# Reshaping a nanobody against a peptidase domain

The starting design was a 121-residue nanobody (VHH) that could not be placed reliably on its target, a Peptidase S24/S26A/S26B/S26C domain-containing protein. Every structure and binding effect described here is a computed prediction, presumably a reasonable guess, and none was measured.

Target: MRLQLPLFAVAVHGPSMAPTLRTGDALVVHRTRRVRTGDVVVATFRSRPGLLVVKRALREQDGGWWIQGDNEFVTDDSRAFGVADVLGRVVFRYWPRPGKLG

Starting design: QVQLVESGGGVVQPGRSLRLSCAASGFTFSISSMGWYRQAPGKQRELVARIFPVATYTNYADSVKGRFTISRDNSKNTMYLQMNSLKPEDTAVYYCAADPGIGDSDTPDHWGQGTQVTVSS

The predicted pose of the binder on its target:
Amino acid sequence: MRLQLPLFAVAVHGPSMAPTLRTGDALVVHRTRRVRTGDVVVATFRSRPGLLVVKRALREQDGGWWIQGDNEFVTDDSRAFGVADVLGRVVFRYWPRPGKLG
Amino acid sequence: QVQLVESGGGVVQPGRSLRLSCAASGFTFSISSMGWYRQAPGKQRELVARIFPVATYTNYADSVKGRFTISRDNSKNTMYLQMNSLKPEDTAVYYCAADPGIGDSDTPDHWGQGTQVTVSS
């Protein structure tokens, strides 16, 4: 059995988290299912298990989370796909400019 | 410039194996999602397999589950598709594709030129 690292990196693609995150931002993610309302998360929608997304967790629902993008003009999130299962919590963006997420 | 170069295609008999490779450059490979797509004559291009930056997350088309294995070697900036137990229905042009992140779209931004796989007795 191989050990799973508690932190991993991903890059953002797409406009849904603008202005908080933009395409090309590199993120450090804490592998955990324990998140709170307002956290930015890496998740997968139950209705689309082959797609990993970055969205903001808004509320717990059905043992998972209702998640939405920060970009008001992009609604391809739980509003379209329903409940998501969280895989990790974004800790910070380290590229191109390190910073906490608002 | 993002470049994706496929290799390993060919003509094989049913039941045999092929291994496709995709050499990638022009982006940070290790934090990007990658995939294999195929297009048979007269059909739409379809997802075969996808691998995320966290290698434990893979997705396969139902028609290839148990026969094909996607993998990546970040030290070589290369993605692979091991295709076992090939069937005539697997005949198609196979494309390497890259989405340089995770996010909003399941349609990749970048595509290779494709490599032909023909399974014929």

Residues are numbered sequentially along each chain, without an antibody scheme. Each round made substitutions in the template, meaning the best binder design so far.

## Round 1: I31V and V54I

I31V shortened a CDR1 side chain and V54I lengthened one in CDR2; neither original residue had assignable contacts. Carrying both, the binder was predicted to bind better than the start, and it became the template.

Val31 lay against target Ala9, Val10 and Ala11, sharing a backbone hydrogen bond with Ala11, while Ile54 met target Phe8. These branched hydrophobic residues probably suited that strand, though their contributions could not be separated.

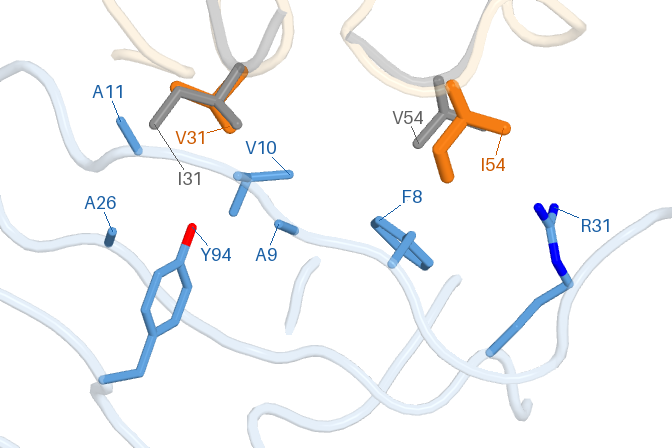
I31V and V54I near target Phe8 to Ala11, with old side chains gray, new ones orange and target residues blue. The close-ups each come from a single predicted structure, whose polar contacts are dashed; a bond that most other predictions lack is treated as absent in the text.

## Round 2: G103V

G103V replaced a CDR3 glycine that grazed target His13, Leu52 and Val53. After this substitution, the predicted affinity was much lower, and the template was kept.

No dependable binding mode remained. A branched side chain may have crowded the site or restricted the loop's backbone.

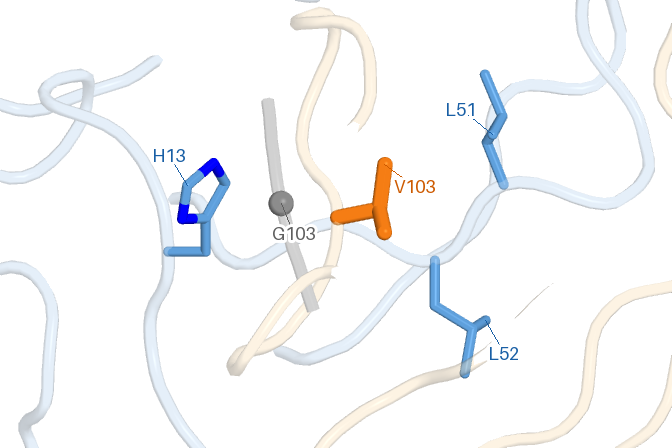
G103V beside target His13, Leu51 and Leu52.

## Round 3: N59R and I102P

N59R changed a CDR2 residue resting on target Gly50. I102P changed a CDR3 residue that contacted target Val10, Val42 and Val54 and paired its backbone with Ala11 and His13. Upon these substitutions, the complex was expected to form far less readily, and both were dropped.

The binder's position became uncertain. Proline lacks an amide hydrogen and could have broken the backbone pairing, although the bulky arginine may also have mattered.

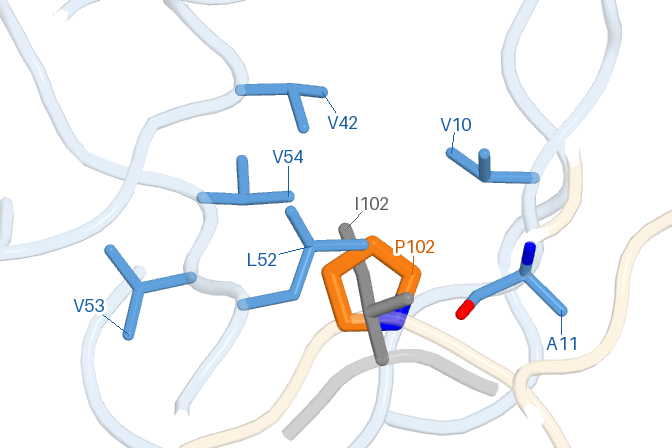
I102P among target Val10, Ala11, Val42 and Val54.

## Round 4: G103K and D106M

In CDR3, G103K replaced the glycine skirting target His13, Leu52 and Val53, and D106M replaced an aspartate salt-bridged to target Arg48. With this pair, modelled binding was impaired relative to the template, which stayed.

The new contacts could not be established. Methionine cannot make a salt bridge and lysine needs room, so either could have been responsible.

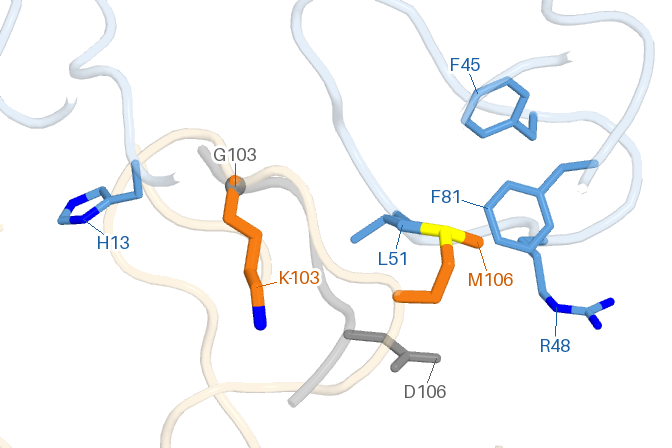
G103K and D106M near target His13, Arg48 and Leu51.

## Round 5: F52L and D106P

F52L removed a CDR2 ring lying across target Gly50, Leu51 and Leu52, while D106P removed the charged partner of target Arg48. Afterward, the computed affinity was far lower, and neither was retained.

The nanobody had no clear placement. Lost aromatic packing, lost charge pairing and a stiffer CDR3 were all plausible causes.

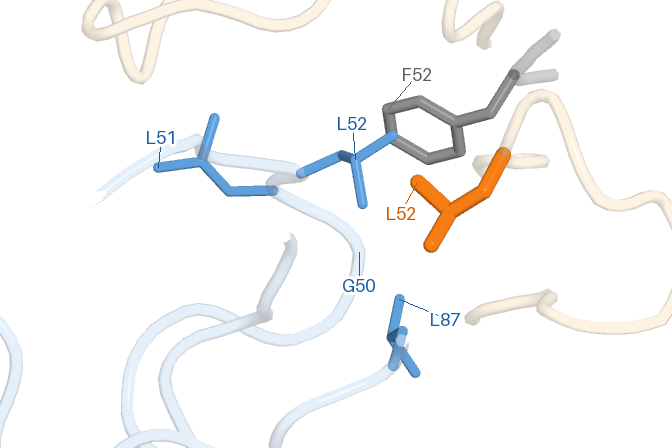
F52L beside target Gly50, Leu51, Leu52 and Leu87.

## Round 6: T56D

T56D replaced a CDR2 threonine in marginal contact with target Arg2, Gln4 and Arg31. Upon T56D, the complex was predicted to form much more readily, making this the new template.

Asp56 itself held no consistent target contact. However, binder Ile54 reached target Leu87 and binder Ala55 settled against target Phe8 and Arg31, while binder Phe52 left target Gly50 and Leu51. A negative charge near two arginines may have helped reseat CDR2, but no direct contact demonstrated this.

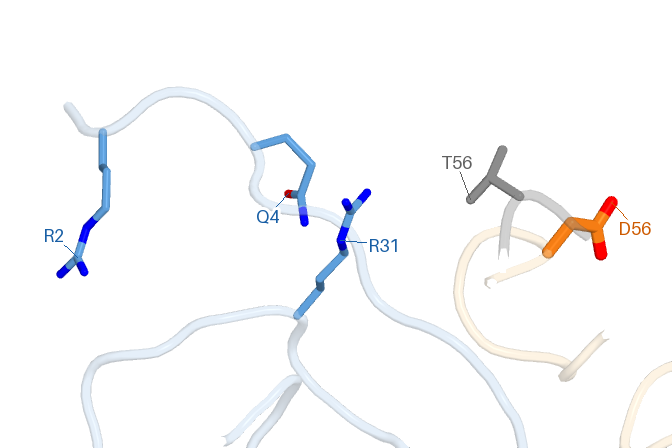
T56D with target Arg2, Gln4 and Arg31.

## Round 7: N59Q

N59Q added a methylene to the asparagine resting on target Gly50. Carrying it, the binder was greatly impaired in predicted binding, so asparagine stayed.

Gln59 only brushed target Pro49 and Gly50, and binder Ala55 lost target Arg31. Because the amide chemistry was preserved, the extra length was the likely problem.

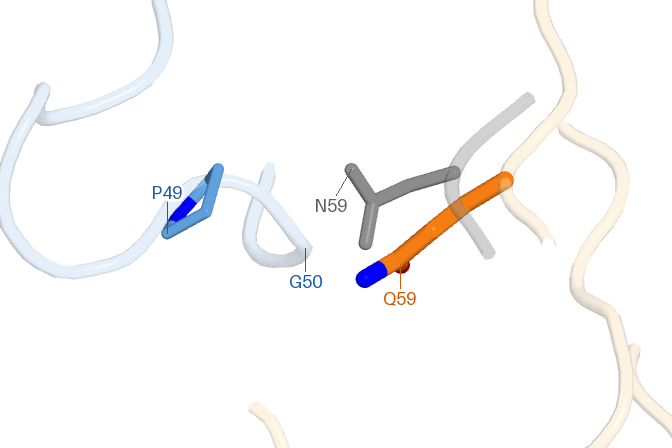
N59Q beside target Pro49 and Gly50.

## Round 8: F52M

F52M exchanged the ring touching target Leu52 for a flexible chain. After F52M, the expected affinity was lower, and the template stood.

Met52 contacted target Leu51 and Leu52, and neighboring binder residues gained contacts along that loop. But binder Val31 lost its packing with target Ala9 and its hydrogen bond to Ala11, and binder Pro53 lost target Val10. Gains on the loop apparently could not repay losses on the strand.

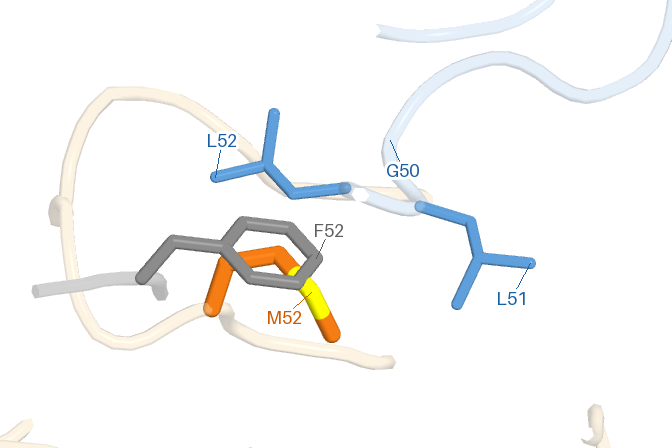
F52M with target Gly50, Leu51 and Leu52.

## Round 9: A55P and P100F

A55P altered the alanine against target Phe8 and Arg31, and P100F altered a CDR3 proline against target His13. With both in place, the modelled complex formed less readily, and the pair was discarded.

Pro55 kept Phe8 and hydrogen-bonded to Arg31 through its backbone, but Phe100 merely skimmed target Ala11. Despite new contacts with target Leu52, binder Asp99 lost His13 and binder Asn59 lost target Gly50. Uncovering the histidine may have contributed.

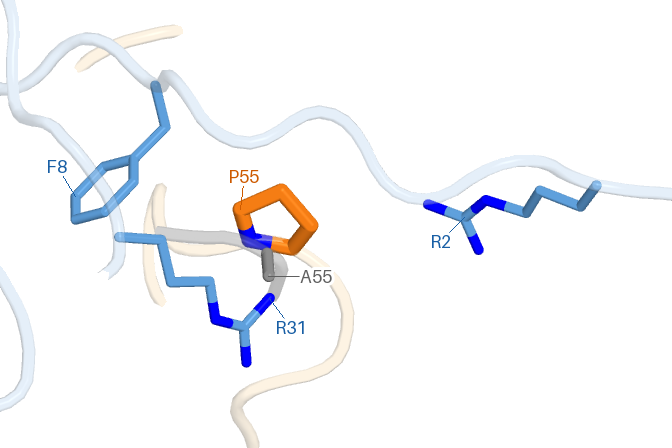
A55P near target Arg2, Phe8 and Arg31.

## Round 10: A55P

A55P was next made alone, at the same contact with target Phe8 and Arg31. This binder was predicted to bind less well than the template, so alanine remained.

Pro55 again touched Phe8 and made the backbone hydrogen bond to Arg31, while binder Ile54 gained target Arg31 and Leu52. These contacts did not explain the decline; proline's rigidity may have strained CDR2.

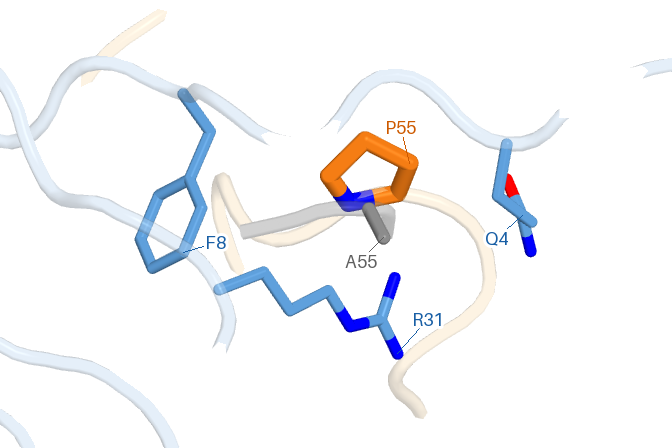
A55P near target Gln4, Phe8 and Arg31.

## Round 11: I102W

I102W enlarged the isoleucine nestled among target Val10, Leu52, Val53 and Val54, whose backbone bonded to target Ala11 and His13. After I102W, the predicted affinity fell sharply, and isoleucine was kept.

No trustworthy arrangement of the complex emerged. The indole was probably too large for this hydrophobic recess.

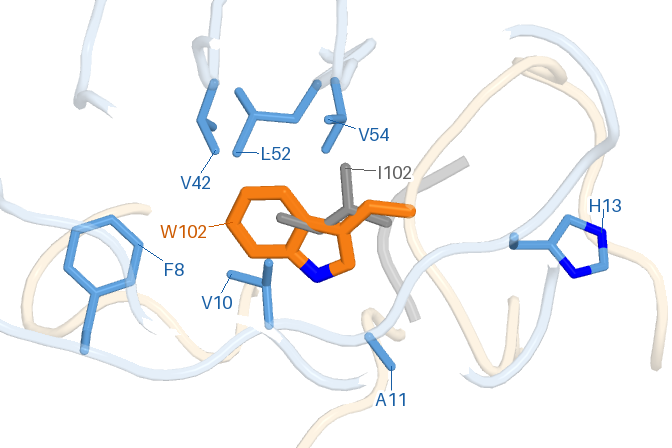
I102W among target Val10, Val42, Leu52 and Val54.

## Round 12: D104L

D104L replaced a well-connected CDR3 aspartate. On the target, it paired with the His13 backbone, touched Gly14 and Ser16, hydrogen-bonded to Ser16's side chain and backbone, and salt-bridged to Lys55. Upon D104L, the complex was computed to form far less readily, and the template held.

Leu104 turned to target Leu51, Val53, Asp76 and Phe81, and the CDR2 contacts gained in round 6 disappeared. Nonpolar packing seemingly could not replace a network built around a carboxylate.

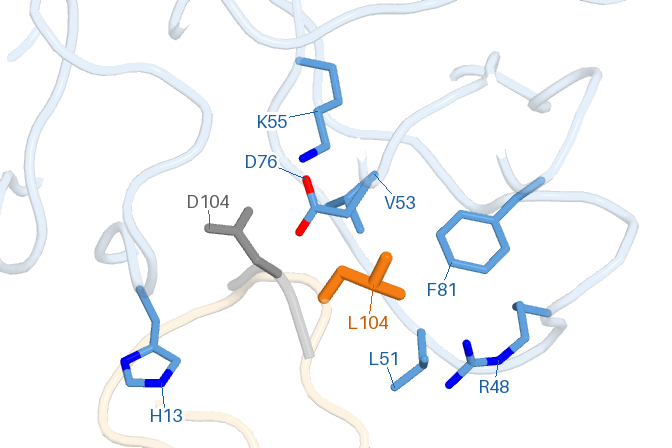
D104L with target His13, Leu51, Val53, Lys55, Asp76 and Phe81.

## Round 13: G103A and S105T

G103A added a methyl where glycine grazed target His13, Leu52 and Val53; S105T added one where CDR3 serine grazed target Leu51. Carrying both, the binder was essentially unchanged in predicted binding, and the template was not replaced.

Both residues kept their faint contacts, with Ala103 also approaching Leu51, while binder Ile54 lost target Leu87. Small additions here seemed tolerable but offered little.

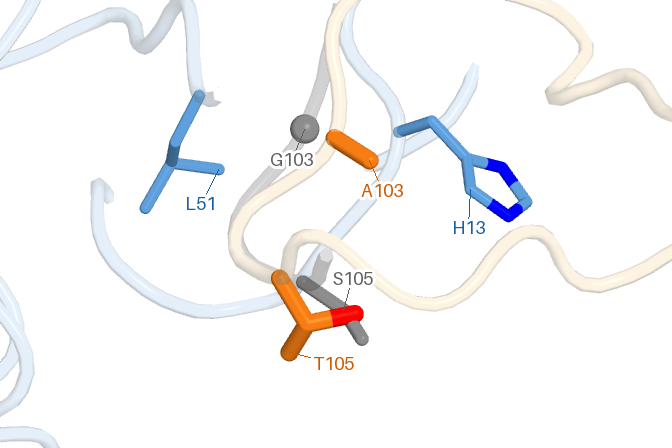
G103A and S105T beside target His13 and Leu51.

## Round 14: I54V and P100T

I54V restored the starting valine where isoleucine contacted target Phe8, Val29, Val42 and Leu87. P100T replaced the proline on target His13. After these substitutions, the modelled affinity was much lower, and neither went forward.

The interface could no longer be defined. Shorter reach into the hydrophobic patch, a looser CDR3, or both may have been the cause.

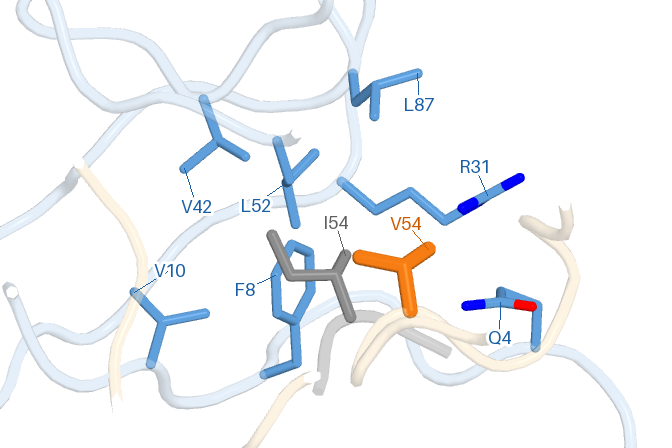
I54V among target Phe8, Val10, Val42 and Leu87.

## Round 15: F52L

F52L, now alone, replaced the binder's phenylalanine against target Leu52. Upon this substitution, the complex was expected to form much less readily, and the template was retained.

The binder could not be positioned with confidence. Together with the methionine result, this suggested that the site needed a flat ring as well as hydrophobicity.

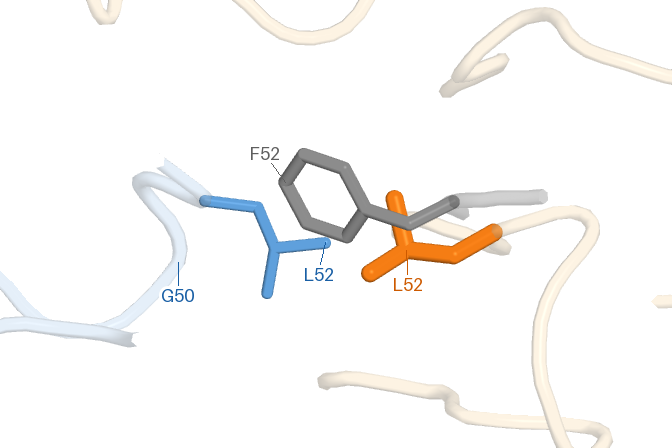
F52L near target Gly50 and Leu52.

## Round 16: F52Y

F52Y added a hydroxyl to that same ring against target Leu52. Carrying F52Y, the binder improved in predicted binding and became the template.

Tyr52 lay against target Leu51 and Leu52 and hydrogen-bonded to the latter's backbone, while binder Asp106 gained packing with target Arg48. Tyrosine likely preserved the aromatic fit while adding a polar anchor.

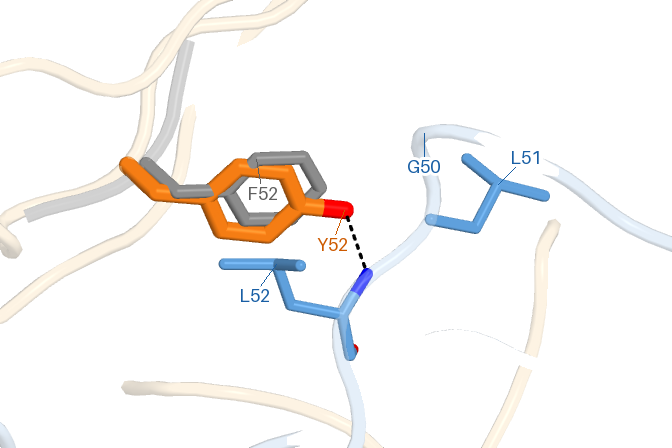
F52Y beside target Gly50, Leu51 and Leu52.

## The final design

The best design came from round 16 and carried I31V, F52Y, V54I and T56D. It was predicted to bind far better than the start, through a confidently modelled interface.

Final design: QVQLVESGGGVVQPGRSLRLSCAASGFTFSVSSMGWYRQAPGKQRELVARIYPIADYTNYADSVKGRFTISRDNSKNTMYLQMNSLKPEDTAVYYCAADPGIGDSDTPDHWGQGTQVTVSS

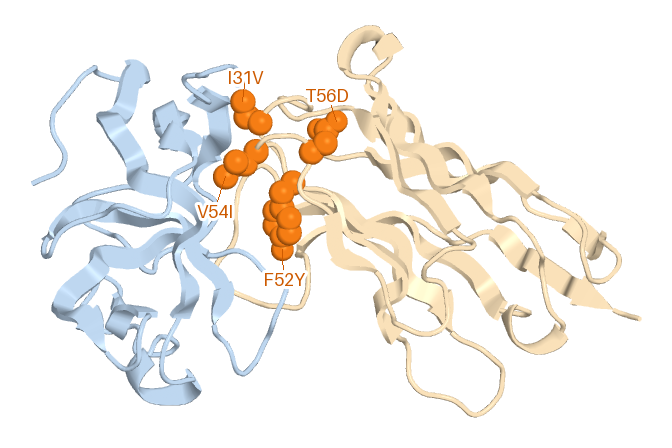
The whole final complex, with the target pale blue, the binder pale orange and side chains differing from the start as orange spheres.

## What this target wants

The predictions favored backbone pairing with target Ala11 and His13, supplied by binder Val31, Ile102 and Asp104. Around it they favored closely fitted aliphatic side chains: Val31 along the strand, Ile54 against target Phe8 and Leu87, and Ile102 among target Val10, Val42 and Val54. Binder Asp99, Pro100 and Asp109 surrounded target His13.

Against the target loop from Gly50 to Leu52, the preference was for an aromatic residue at binder position 52, with tyrosine the best tried, and a short amide at 59. Acidic residues suited the basic surroundings: binder Asp104 paired with target Lys55, binder Asp106 paired with target Arg48, and binder Asp56 helped without a fixed partner.

The predictions argued against leucine or methionine at binder position 52, proline at 55, glutamine at 59, tryptophan at 102 and leucine at 104, and they favored keeping position 103 as small as glycine or alanine.